# Antibody substitutions against a Lachnospiraceae poly(A) polymerase

The target, poly(A) polymerase from Lachnospiraceae (possibly a single domain): MKVREIENPIKFFSIVDRCQGDVELVSGVGDCINLKSKVTQMYTLVNVFRCGYVRELELSVPNPSDRELIDRSL

The starting antibody Fv, numbered sequentially along its heavy chain (HC) and light chain (LC): VH: EVQLVESGGGLVKPGGSLKLSCAASGFTFFLAKMSWVRQTPEKRLEWVAMIYGLDGTSYYPDSVKGRFTISRDNAKNTLYLQMSSLRSEDTAMYYCARNVANKGFGYWGQGTLVTVSA VL: DIQMTQSPASQSASLGESVTITCLASQTIYKYLAWYQQKPGKSPQLLIYAADNLEDGVPSRFSGSGSGTKFSFKISSLQAEDFVSYYCQQFYSTPYTFGGGTKLEIK

This is the structural model for those sequences.
């Protein structure tokens, strides 16, 4: 799923933390990056959310309830 | 192009230990989700371990949990499988695989044979 | 754990025929299903991902369908090189699990 116009990374990671299943950040070459991990969230904050704003992210979220949670919260 | 080359297979007695290696090239290894998959003599495929790139979070099926340890050396672009307390049912061809988002196991090595026999 | 039941275990067919292979999941896996081809002495190769998408370079005679718990894999107009083994696999949740495989043999 694509998530757009992310202005608050702390809110974004808190929504990810509330998900019951896997939440993976997908790279352009198909890497599966574990966003449920704090180490990975810190890496993403520093390397992807450098200026606090992200136009678009691609996520892999197998659980449909988690997809709904993300959609309604962002 | 993605290349995965396994090594370290061989003959080992029950209760023994063996460490497999997989040399990776052609992709950004430290970001990649990697797995080991084995194929038994009866041709059944069984996933046996998975490891995330950045945080090293790892998962195992119950059949090998506590006996097998997946690990990685991101500086050497190498994936490992440490096997211990080996049993005859662990006899298989062991494949290194790269998990690809939304695809499953997109890339496989050629495999390394492990035979556990008295 | 999600069990994958693949049928048939073996199938005989002639060149130019069509065959269908089925996988049943013990619980919903949505579309998180892959199909692999394995030639003798080689590692598996991905053919179809997310139940119905062809991997790049895979001939159009291969197709997949299904969602939830029932999935089908079809080969139209069988070629000589197609008489090998095929496996389904769920990648919805760990432990990732495979079907038992189907060996396709020429009559």
């Amino acid at each position: 799923m694509k998530v757009r116009e992310i202005e608050n990374p702390i809110k974004f990671f808190s929504i990810v933390d509330r998900c019951q299943g896997d939440v993976e950040l997908v790279s352009g070459v198909g890497d599966c990056i574990n966003l449920k991990s704090k180490v990975t969230q810190m890496y993403t904050l520093v390397n992807v959310f450098r200026c606090g704003y992200v136009r678009e992210l691609e996520l892999s979220v197998p659980n449909p309830s988690d997809r709904e949670l993300i959609d309604r919260s962002l | 192009e993605v290349q995965l080359v396994e090594s370290g297979g061989g003959l080992v007695k029950p209760g023994g230990s063996l460490k497999l290696s997989c040399a990776a090239s052609g992709f950004t290894f430290f970001l990649a989700k990697m797995s080991w998959v084995r194929q038994t003599p009866e041709k059944r495929l069984e996933w046996v371990a998975m490891i995330y790139g950045l945080d090293g979070t790892s998962y195992y099926p119950d059949s090998v949990k506590g006996r097998f340890t997946i690990s990685r050396d991101n500086a050497k672009n190498t994936l490992y499988l440490q096997m211990s307390s080996l049993r005859s049912e662990d006899t298989a061809m062991y494949y290194c695989a790269r998990n690809v988002a939304n695809k499953g196991f997109g890339y496989w090595g050629q495999g390394t044979l492990v035979t556990v026999s008295a | 754990d999600i069990q994958m039941t693949q049928s048939p275990a073996s199938q005989s067919a002639s060149l130019g025929e069509s065959v269908t292979i089925t996988c049943l999941a013990s619980q919903t896996i949505y579309k998180y299903l892959a199909w692999y081809q394995q030639k003798p002495g080689k590692s598996p190769q991905l053919l179809i991902y997310a139940a119905d998408n062809l991997e790049d370079g895979v001939p159009s005679r291969f197709s997949g369908s299904g969602s939830g718990t029932k999935f089908s894999f079809k080969i139209s107009s069988l070629q000589a090189e197609d008489f090998v083994s095929y496996y389904c696999q769920q990648f919805y949740s760990t432990p990732y699990t495979f079907g038992g495989g189907t060996k396709l043999e020429i009559k």

All structures and binding changes here come from computational modelling of the interface, not from measurement.

## HC R98->L + N99->T

With HC R98->L + N99->T, the modelled interface deteriorates sharply. HC R98, in CDR-H3, forms a salt bridge with target D31 and a hydrogen bond to the target V29 backbone. Leucine can make neither and simply rests against target G30. Position 99 is marginal to the interface with either side chain. HC L31 gains a backbone hydrogen bond with target C32, but HC A101 loses its own with target G30.

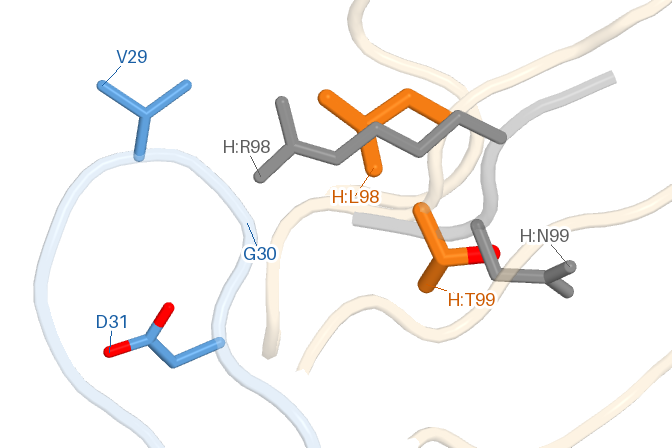
HC R98->L + N99->T near target V29, G30 and D31, with old side chains gray, new ones orange and target residues blue. Throughout, dashed lines are the polar contacts of just the one model drawn; only those that persist from model to model count as bonds in the text.

## HC R98->L

On its own, HC R98->L is predicted to be very harmful. The model finds no reliable binding arrangement, so there are no new contacts to interpret. This substitution is damaging even with HC N99 intact, probably because target D31 loses its positively charged partner.

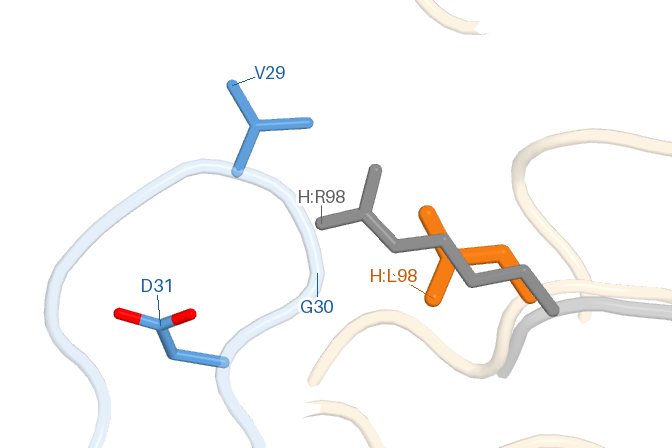
HC R98->L beside target V29, G30 and D31.

## HC L31->F + K33->G

The CDR-H1 pair HC L31->F + K33->G makes the modelled interface much worse, leaving the antibody's placement uncertain. In the current lead, HC L31 lies against target D31, while HC K33 touches target C32 and forms a salt bridge with target E24. Glycine removes that charge and phenylalanine adds bulk; either could be responsible.

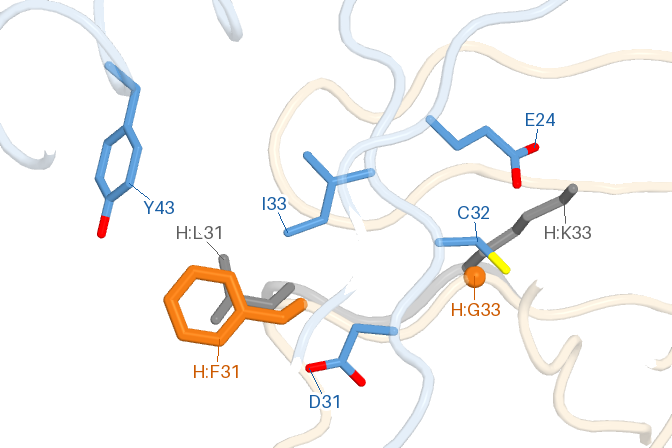
HC L31->F + K33->G with target E24, D31, C32, I33 and Y43.

## HC D55->A

HC D55->A, in CDR-H2, is predicted to be harmful. The aspartate hydrogen-bonds to target N34 and S37, whereas alanine keeps only the contact with target V39. HC L31 and Y52 also lose some packing. This spot appears to need a hydrogen-bond acceptor, which a methyl group cannot supply.

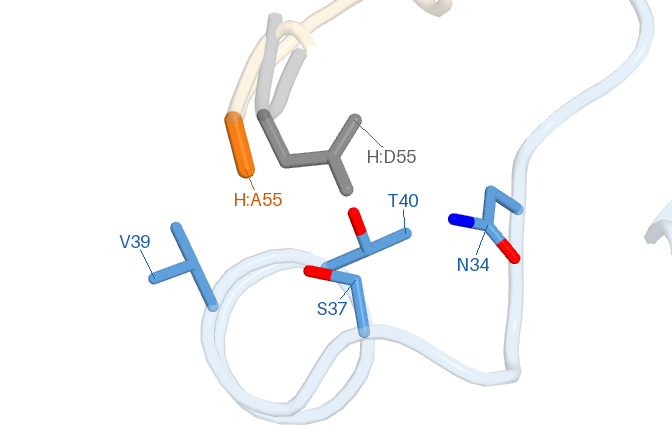
HC D55->A next to target N34, S37, V39 and T40.

## HC T28->S + L54->S

The modelled interface deteriorates badly with HC T28->S + L54->S, and no dependable complex emerges. HC T28 has no consistent contact with the target, but HC L54 leans on the ring of target Y43. Losing that hydrophobic contact to a small polar serine is the likelier cause, though neither substitution is tested alone.

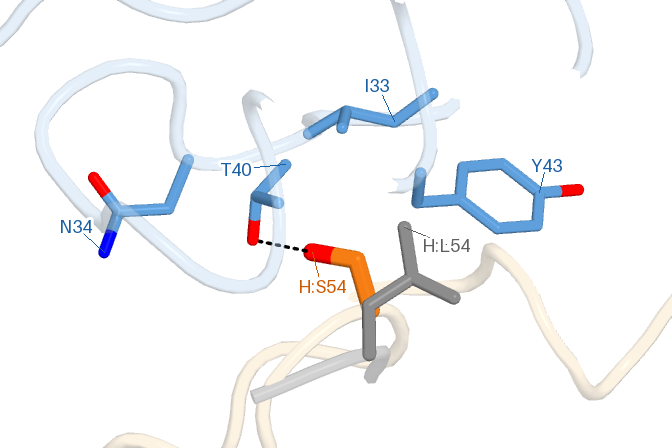
HC L54->S among target I33, N34, T40 and Y43.

## HC R98->I + LC Y32->L

HC R98->I + LC Y32->L is predicted to do great harm. The model cannot settle on how this variant binds. Isoleucine, like leucine, offers no charge to target D31, and CDR-L1 gives up the aromatic ring that sits against target P62. The arginine's loss may be sufficient, so little can be concluded about LC Y32.

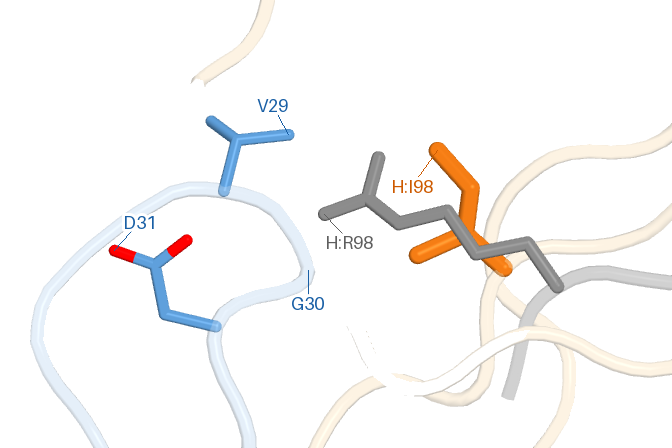
HC R98->I near target V29, G30 and D31.

## HC L54->I

With HC L54->I, the modelled interface improves. The CDR-H2 residue keeps its contact with target Y43 and now also reaches T40 on the same helix. Isoleucine matches leucine in size but branches closer to the backbone, which seems to fit this surface better. The variant becomes the current lead.

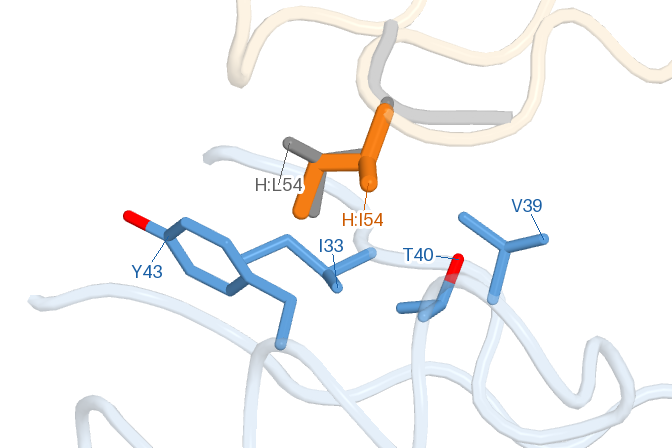
HC L54->I facing target I33, V39, T40 and Y43.

## HC V100->I + A101->N

The CDR-H3 pair HC V100->I + A101->N is predicted to be helpful, and both substitutions are carried forward. HC I100 contacts target G30 as valine does. HC N101 retains alanine's packing on target V26 and G30 and the backbone hydrogen bond with G30, while extending to target C32.

Elsewhere, HC L31, Y52 and I54 all come into contact with target I33. In exchange, HC L31 leaves target D31, HC K33 leaves target C32, and HC R98 loses its hydrogen bond to target V29 while keeping its salt bridge. The added packing plausibly outweighs these losses, but the credit cannot be divided between the substitutions.

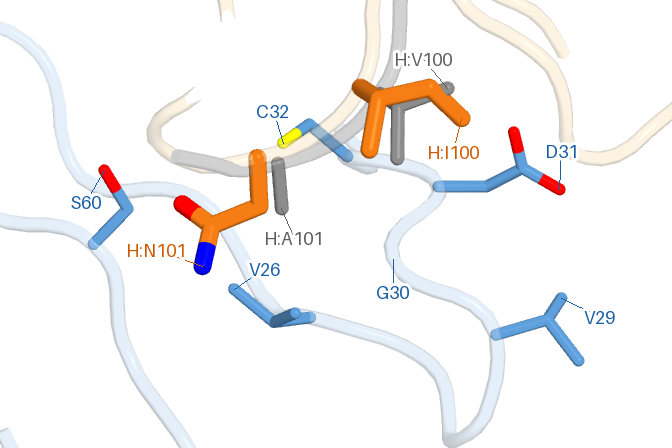
HC V100->I + A101->N with target V26, V29, G30, D31, C32 and S60.

## HC R98->F + N101->D

Under HC R98->F + N101->D, the modelled interface deteriorates severely. Phenylalanine touches target G30 but cannot form the salt bridge with target D31. HC D101 stays on target V26 and hydrogen-bonds to the target G28 backbone, yet loses target C32 and G30, including the backbone hydrogen bond. Together the substitutions also make CDR-H3 more negative, which probably suits this acidic region poorly.

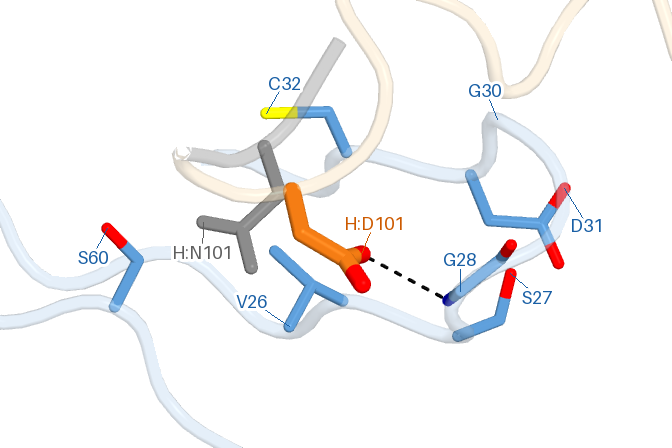
HC N101->D near target V26, S27, G28, G30, D31, C32 and S60.

## HC R98->N + LC Y92->I

A large deterioration of the modelled interface follows HC R98->N + LC Y92->I. The short, neutral asparagine only grazes target G30, the salt bridge disappears, and HC N101 loses its backbone hydrogen bond. In CDR-L3, isoleucine scarcely reaches target P62, where tyrosine packs. Polarity alone seems no substitute for arginine's charge and reach, although the LC change may contribute.

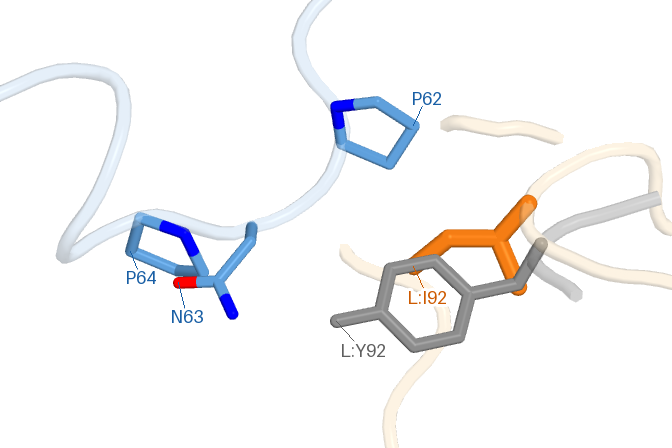
LC Y92->I beside target P62, N63 and P64.

## HC I100->L + LC Y30->N

The model predicts HC I100->L + LC Y30->N to be harmful. Leucine preserves the contact with target G30. The visible change is in CDR-L1, where tyrosine lies against target P64 and asparagine merely brushes target P62 and R67. Aromatic rings often pack well on proline, so this loss is a reasonable suspect, though a poorer leucine fit remains possible.

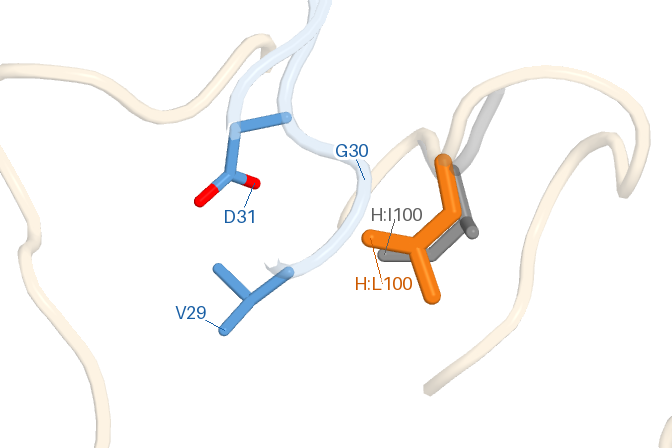
HC I100->L near target V29, G30 and D31.

## HC L31->M + G106->A

HC L31->M + G106->A improves the modelled interface, and the pair joins the current lead. Methionine keeps leucine's contact with target I33 and adds target Y43, as its longer, flexible side chain might allow. Position 106, in CDR-H3, makes no lasting target contact either way. The contacts point to methionine, but alanine could help indirectly by stiffening the loop.

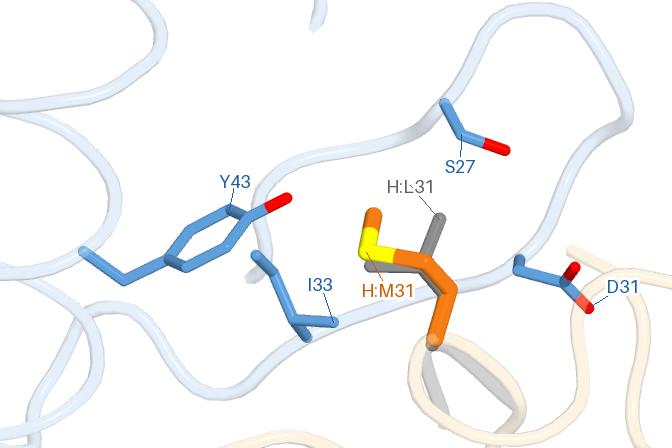
HC L31->M with target S27, D31, I33 and Y43.

## HC Y52->R + T57->K

HC Y52->R + T57->K is predicted to be highly harmful, with no credible bound arrangement. HC Y52 hydrogen-bonds to target E24 and packs along target E24, I33 and N34, while HC T57 only skims N34. Arginine could in principle pair with the glutamate, but it may not replace the ring's packing, and both new charges would lie close to HC K33.

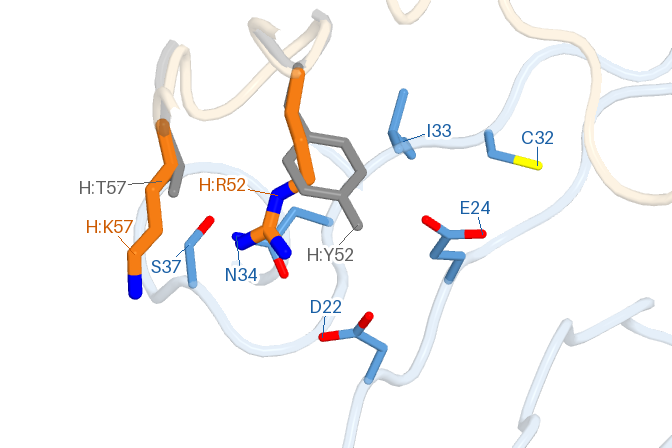
HC Y52->R + T57->K, overlaid on the current lead's pose, with target D22, E24, C32, I33, N34 and S37.

## HC Y52->N + R98->Y

The modelled interface is far worse with HC Y52->N + R98->Y, and the antibody has no well-defined position on the target. Asparagine lacks the tyrosine's reach and broad face, and tyrosine at HC 98 offers target D31 no positive charge. Because other variants lacking that arginine also fare badly, the cost of HC N52 itself is unclear.

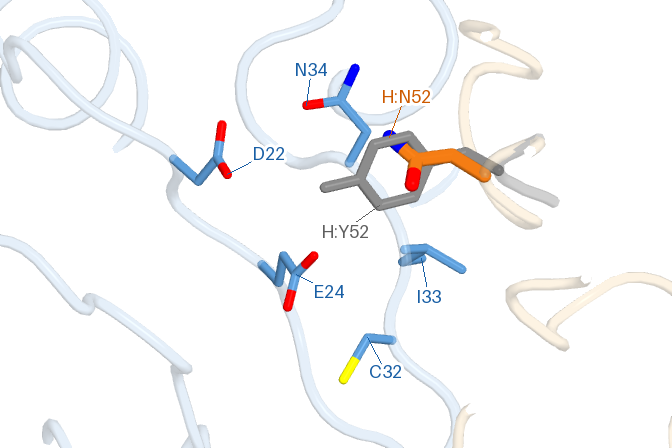
HC Y52->N, overlaid on the current lead's pose, with target D22, E24, C32, I33 and N34.

## HC I54->L

Returning to leucine with HC I54->L is predicted to be harmful. In the current lead, isoleucine touches target I33, V39, T40 and Y43; leucine misses V39. The same preference thus appears in different backgrounds, suggesting that shape matters here as well as hydrophobicity.

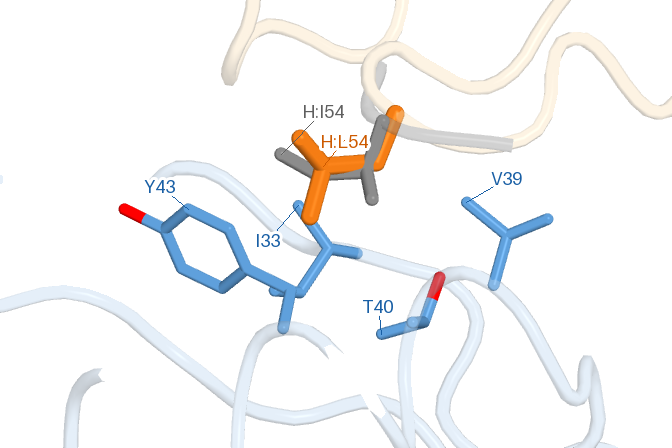
HC I54->L facing target I33, V39, T40 and Y43.

## HC I54->M + T57->D

With HC I54->M + T57->D, the modelled interface deteriorates greatly. Unbranched methionine keeps target I33 and Y43 but loses V39 and T40, and HC F30 and M31 both come away from target Y43. HC D57 gains a hydrogen bond to target N34, while HC D55 stops packing on it. The loosened hydrophobic cluster may explain the result, as may repulsion between the nearby aspartates.

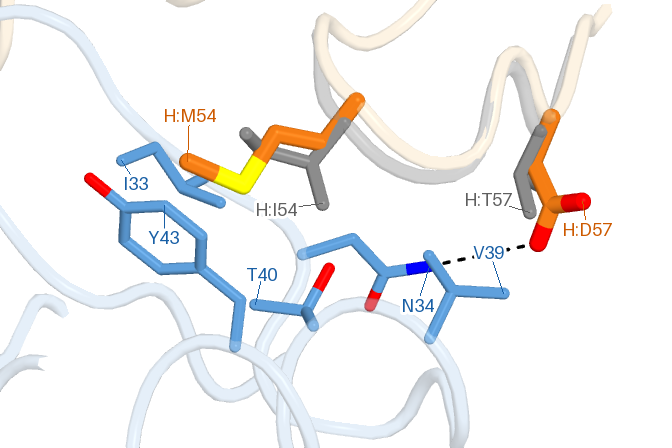
HC I54->M + T57->D among target I33, N34, V39, T40 and Y43.

## What the predictions favor

The best design carries HC L31->M + L54->I + V100->I + A101->N + G106->A. Its modelled interface is much better than the starting one and is predicted with confidence.

Its sequence: VH: EVQLVESGGGLVKPGGSLKLSCAASGFTFFMAKMSWVRQTPEKRLEWVAMIYGIDGTSYYPDSVKGRFTISRDNAKNTLYLQMSSLRSEDTAMYYCARNINNKGFAYWGQGTLVTVSA VL: DIQMTQSPASQSASLGESVTITCLASQTIYKYLAWYQQKPGKSPQLLIYAADNLEDGVPSRFSGSGSGTKFSFKISSLQAEDFVSYYCQQFYSTPYTFGGGTKLEIK

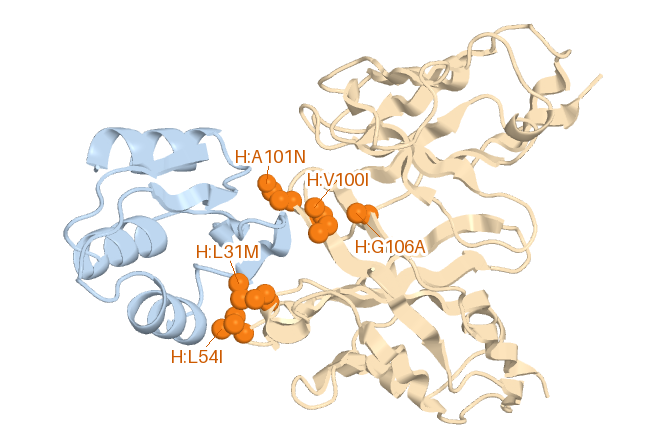
The final complex, with the target pale blue, the antibody pale orange and side chains that differ from the start as orange spheres.

The predictions favor a binder that meets the target's acidic residues with long, positive side chains. HC R98 pairs with target D31, and every variant replacing it fares far worse. Target E24 is met by HC K33 and the hydroxyl of HC Y52, though these are only changed alongside other residues. Target N34 and S37 favor a hydrogen-bond acceptor, supplied by HC D55.

The gains come with added packing around these polar anchors. The patch formed by target I33, V39, T40 and Y43 favors hydrophobic partners: HC F30, M31 and especially the beta-branched I54. Near target G30, the favored combination is HC I100 with a neutral N101 that preserves the backbone hydrogen bond. Tyrosines seem to suit the target's prolines, although only LC Y92, on target P62, remains a clear LC contact in the final model.

The predictions argue against removing the positive charges, trimming HC D55 to alanine, or exchanging HC I54 for leucine. More tentatively, since the evidence comes from paired substitutions, they disfavor serine or methionine at HC 54, added charge at HC 57 or 101, and replacing the interface tyrosines.